# Side-chain changes in a nanobody against a PemK/MazF family toxin

The target was a type II toxin-antitoxin system PemK/MazF family toxin from Planctomycetota.

Target sequence: MPSTTTCKTGDVVLVRFPFTDLTTHKRRPVLVVSPNEFSARHGDIVIVPLTSRAQGREFQLDKWREAGLINPTWLKALIATVAESLVEKRLGSLHPKDEGKVASVLGTLIEAKFIG

Starting nanobody, numbered sequentially rather than by an antibody scheme: QVQLQESGGGLVQAGGSLRLSCAVSGITFSNANMYWYRQAPGKQRELVAIIFINGSTDYADSAKGRFTISRDNTKNTVYLQMDNLKPEDTAVYYCNAFYDDRDYWGQGTQVTVSS

All structures and binding outcomes here were predicted computationally, and none was measured.

## Step 1: N to L at position 96

The binder's N96, in CDR3, had hydrogen-bonded to target K89. The calculation favored leucine, and this variant became the current lead. L96 only grazed K89, while binder Y37 lost its hydrogen bond to that lysine and the binder's S30 backbone gained one to target R65. These small shifts did not clearly explain the gain.

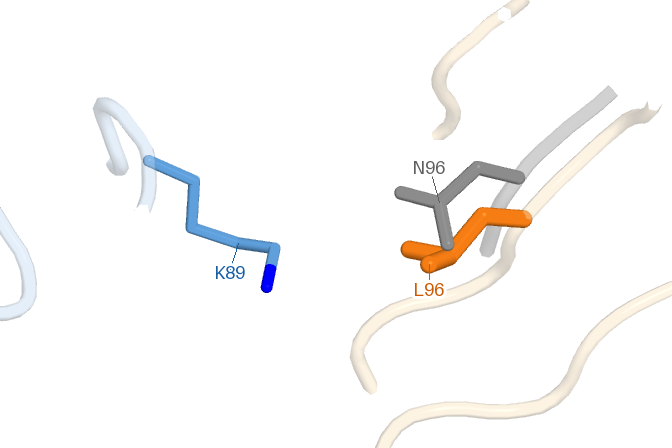
N to L at position 96 beside target K89, with the old side chain gray, the new one orange and the target blue. Each close-up shows one of several predicted models, with close polar atoms joined by dashes; some don't hold up in repeat predictions, and the text doesn't count them.

## Step 2: Y to F at position 35, N to S at position 54

Binder Y35 had rested against target K89 and hydrogen-bonded to the R90 backbone, while binder N54 bonded to the target's E66 backbone. The pair was strongly disfavored, and no reliable binding pose emerged. Losing the tyrosine hydroxyl, shortening residue 54, or both may have removed anchors to the target backbone.

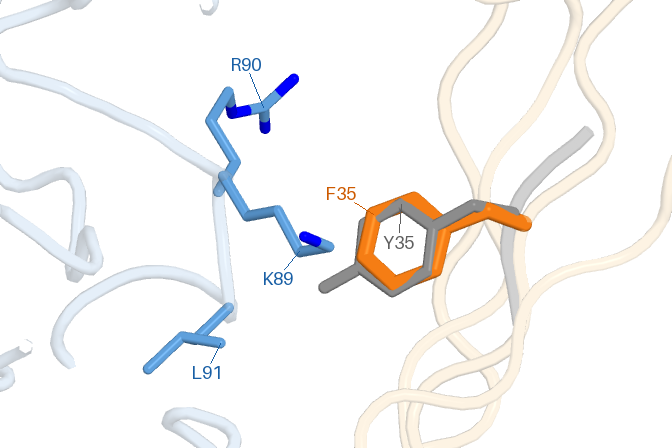
Y to F at position 35, with target K89, R90 and L91.

## Step 3: I to V at position 53

In CDR2, I53 had lain against target R65 and G68. Valine was heavily disfavored relative to the current lead. The complex could not be modelled with confidence, suggesting that this contact needed the reach of isoleucine's extra carbon.

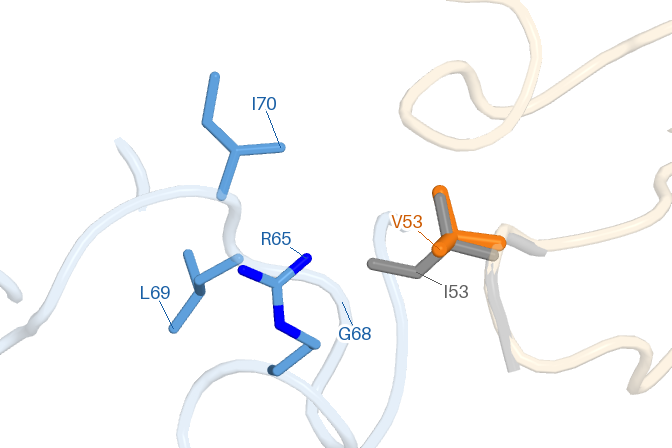
I to V at position 53, near target R65 and G68.

## Step 4: D to L at position 101, R to K at position 102

The backbone of binder D101 had hydrogen-bonded to target R27, which binder R102 only brushed. The calculation favored the pair, and both changes were carried forward. L101 kept the backbone bond and added contact with target P29, while K102 stayed marginal. The new nonpolar packing was a plausible cause, though neither change was tested alone.

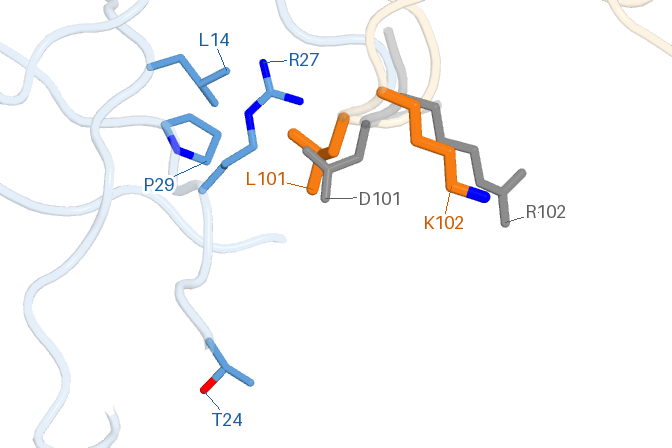
D to L at position 101 and R to K at position 102, near target R27 and P29.

## Step 5: I to Y at position 53

Binder I53 still sat against target R65 and G68. With tyrosine there, the design was strongly disfavored and had no dependable pose. A large ring probably could not fit so close to the target backbone.

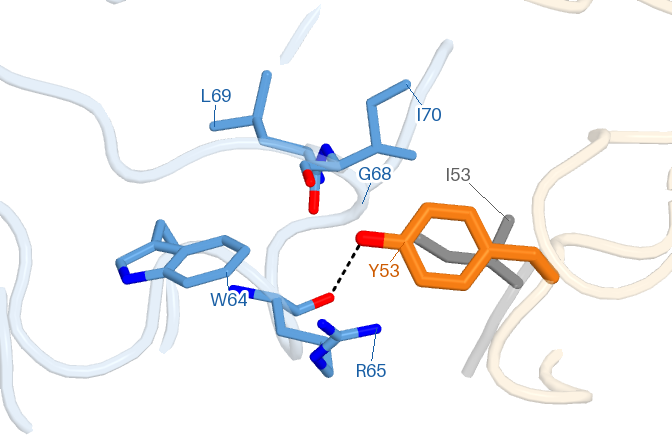
I to Y at position 53, with target W64, R65 and G68.

## Step 6: N to D at position 31, F to Y at position 98

Binder N31 had hydrogen-bonded to target R65 and touched I70, and binder F98 had nestled among target L14, K89 and L91. This combination was disfavored by the calculation. That was despite a salt bridge from D31 to R65, retained packing by Y98, and new contacts from binder Y99 and D100 to I70. One possible cost was placing a hydroxyl in a largely nonpolar patch.

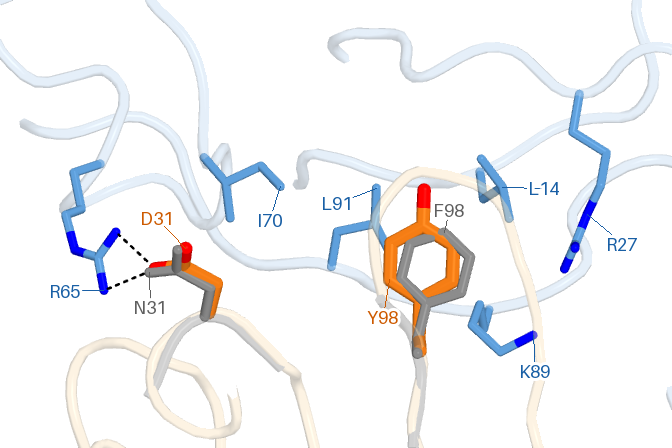
N to D at position 31 and F to Y at position 98, with target L14, R65, I70, K89 and L91.

## Step 7: Y to D at position 35

In CDR1, Y35 had supplied both packing against target K89 and a bond to the R90 backbone. The calculation sharply disfavored aspartate and left the binder's placement uncertain. Although its charge might seem to suit K89, aspartate was probably too short to do either of tyrosine's jobs.

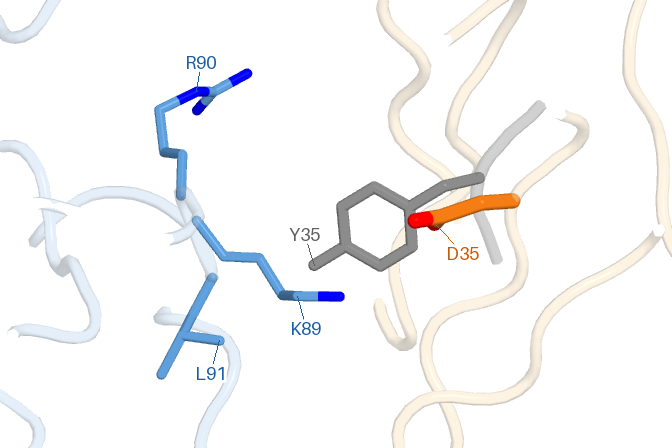
Y to D at position 35, beside target K89, R90 and L91.

## Step 8: D to Y at position 58

The binder's D58, in CDR2, had packed against target R90 and formed a salt bridge with it. Tyrosine was disfavored by a wide margin. It still touched R90 but could not pair with its charge, so the salt bridge appeared to be the valuable part of this contact.

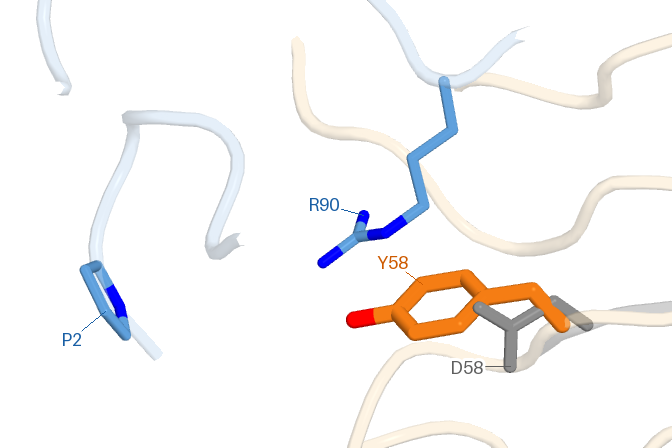
D to Y at position 58, with target P2 and R90.

## Step 9: N to I at position 33

N33, in CDR1, had hydrogen-bonded to the backbone of target L91. The calculation disfavored isoleucine, leaving the current lead in place. I33 leaned on L91 without the bond, likely depriving a polar backbone group of its partner.

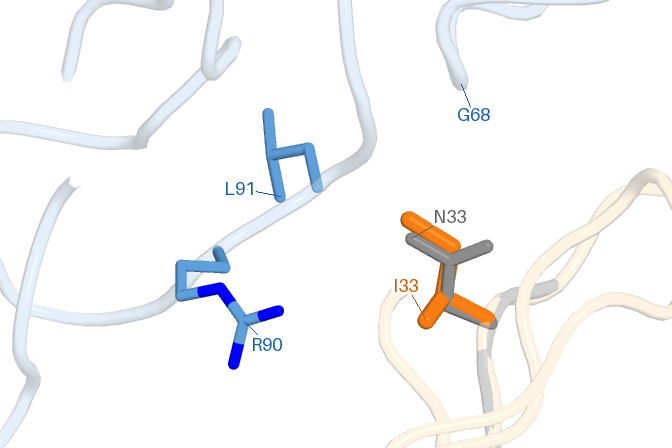
N to I at position 33, near target G68, R90 and L91.

## Step 10: N to L at position 31, F to V at position 52

Binder N31 had engaged target R65 and I70, while binder F52 covered target L91 and G92. Together the changes were strongly disfavored, with no convincing complex. Leucine could not replace the side-chain hydrogen bond to R65 and valine offered less surface than a ring, so either could have been responsible.

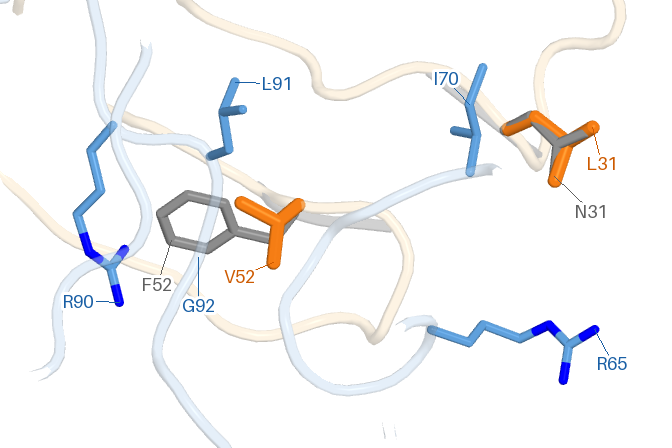
N to L at position 31 and F to V at position 52, with target R65, I70, L91 and G92.

## Step 11: I to L at position 53

The contacts of binder I53 were again target R65 and G68. Leucine was neither favored nor disfavored, and the current lead kept isoleucine. L53 made the same contacts, consistent with a site that cared more about size than about branching.

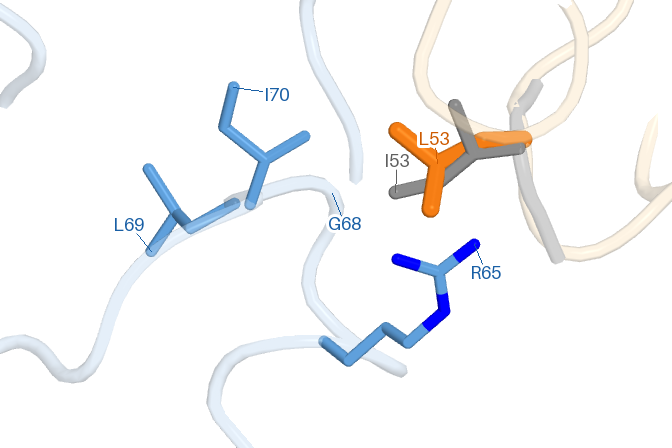
I to L at position 53, beside target R65 and G68.

## Step 12: N to S at position 31, F to S at position 52

Binder N31 had bonded to target R65 and touched I70, and the binder's F52 ring had lain over target L91 and G92. The calculation heavily disfavored the two serines and found no trustworthy pose. Both side chains became smaller, probably sacrificing packing, but their effects could not be separated.

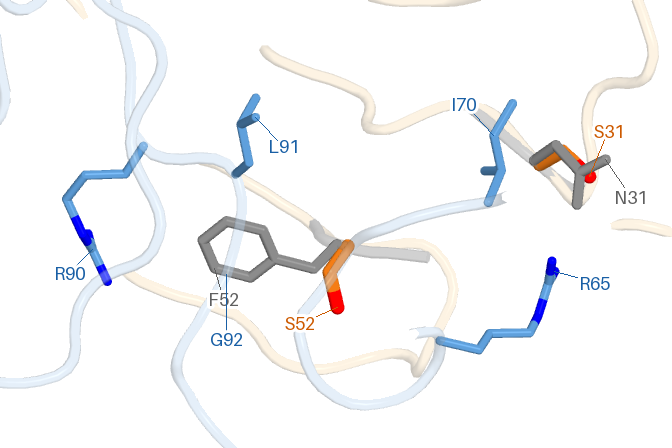
N to S at position 31 and F to S at position 52, overlaid on the earlier design's pose near target R65, I70, L91 and G92.

## Step 13: L to I at position 101

Binder L101 had touched target P29 and bonded through its backbone to target R27. Isoleucine came out about even and was not retained. It packed against R27 in place of those two contacts, apparently a fair trade.

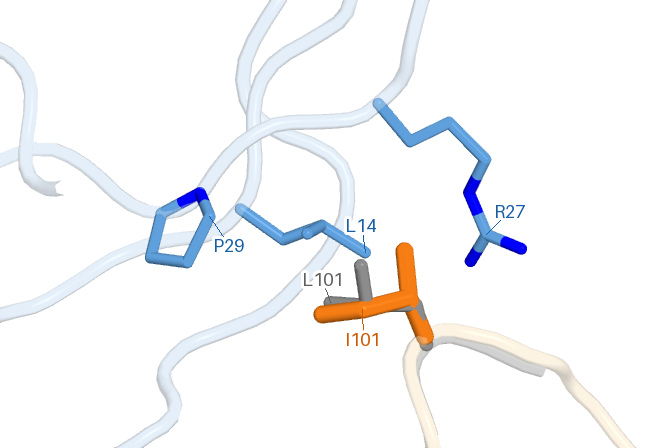
L to I at position 101, with target L14, R27 and P29.

## Step 14: D to N at position 100, D to Y at position 103

Binder D100 had skimmed target I70, while binder D103 formed salt bridges with target R27 and K89, close to the like-charged E88. The double change was strongly disfavored, and its binding geometry was unresolved. Losing both salt bridges likely outweighed any relief from E88 repulsion, although N100 may have contributed.

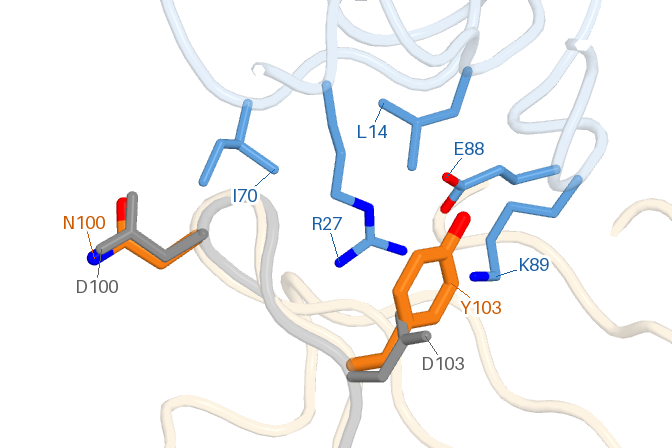
D to N at position 100 and D to Y at position 103, overlaid on the earlier design's pose near target R27, I70, E88 and K89.

## Step 15: N to D at position 31, Y to N at position 99

Binder N31 had hydrogen-bonded to target R65 and touched I70, whereas binder Y99 had no persistent target contact. Favored by the calculation, this variant became the current lead. D31 formed a salt bridge with R65 and stayed against I70, which N99 scarcely reached. The charge pair may have helped, but it also appeared in the disfavored step 6, so the accompanying change evidently mattered.

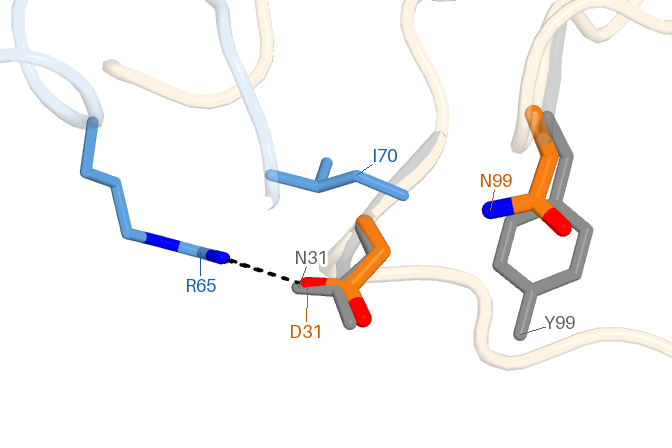
N to D at position 31 and Y to N at position 99, with target R65 and I70.

## Step 16: F to L at position 98, L to F at position 101

In the current lead, F98 contacted target L14, K89 and L91, and binder L101 held just its backbone bond to target R27. The swap was disfavored. L98 lost L91, although F101 kept the bond and reached target L14 and P29, and binder L96 settled against K89. The added packing apparently did not make up for the smaller side chain at 98.

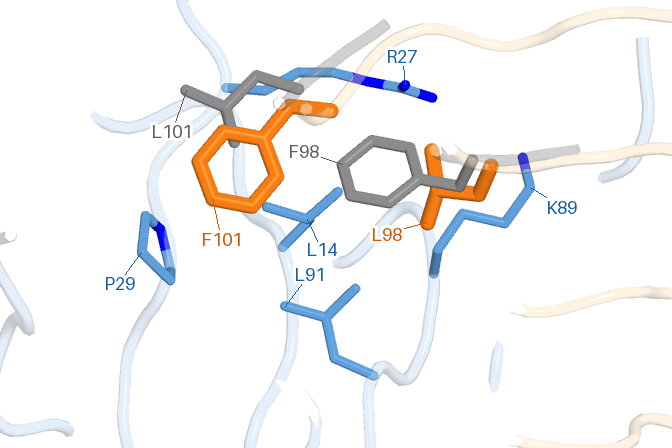
F to L at position 98 and L to F at position 101, with target L14, R27, P29, K89 and L91.

## Step 17: N to Y at position 33, I to W at position 53

Binder N33 had bonded to the target's L91 backbone, and binder I53 had rested on target R65 and G68. The calculation strongly disfavored this pair and could not place the binder reliably. Crowding by the rings or loss of the hydrogen bond would fit the earlier results at these positions.

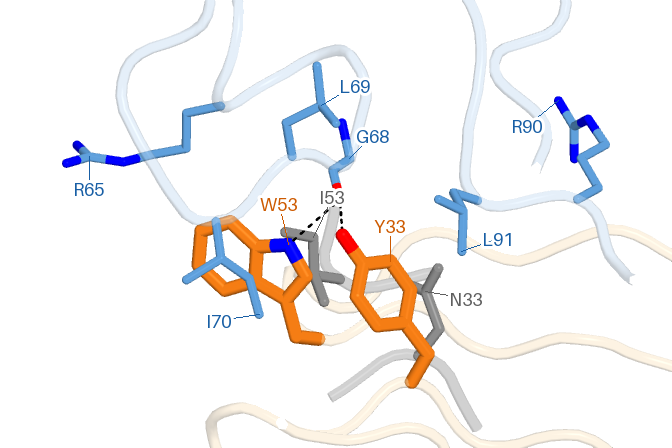
N to Y at position 33 and I to W at position 53, near target R65, G68 and L91.

## Step 18: M to V at position 34

M34, in CDR1, had made no lasting contact with the target. Valine was favored and kept. It made no lasting contact either, so the contacts did not explain the gain, though an indirect effect on neighboring binder residues N33 and Y35 was possible.

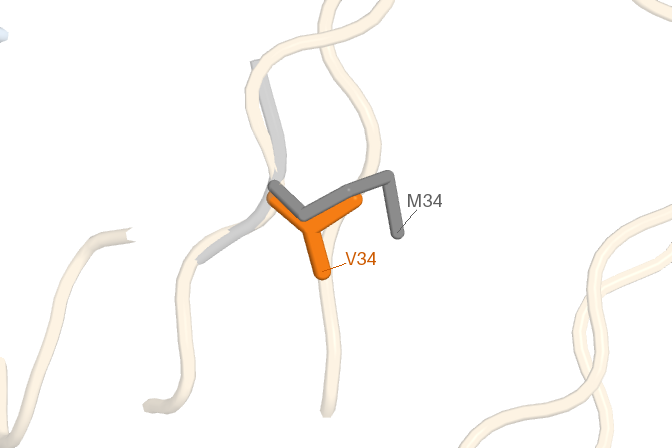
M to V at position 34, with no target residue near enough to draw.

## The final design and what the target wanted

The best design came from step 18 and was strongly favored over the start, with a confidently predicted interface. It carried the new residues D31, V34, L96, N99, L101 and K102.

Final sequence: QVQLQESGGGLVQAGGSLRLSCAVSGITFSDANVYWYRQAPGKQRELVAIIFINGSTDYADSAKGRFTISRDNTKNTVYLQMDNLKPEDTAVYYCLAFNDLKDYWGQGTQVTVSS

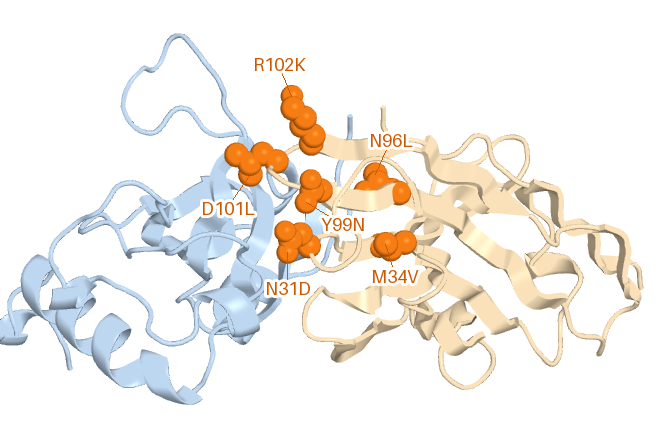
The final complex, with the target pale blue, the binder pale orange and side chains that differ from the start as orange spheres.

The predictions favored acidic binder residues facing the target's basic ones: D58 with R90, D103 with R27 and K89, and D31 with R65. Of these, only position 58 was changed alone. They also favored keeping side chains that hydrogen-bonded to the target backbone, namely binder N33, Y35 and, less certainly, N54.

For packing, the preferred binder had isoleucine or leucine at 53 against target R65 and G68, and either residue at 101 beside target R27. Paired changes suggested keeping phenylalanine at 52 and 98, around target L91. The changes to avoid, by these predictions, were shrinking or enlarging residue 53, removing the aromatic rings at 35, 52 or 98, and trading the salt bridge at 58 or the hydrogen bond at 33 for packing alone.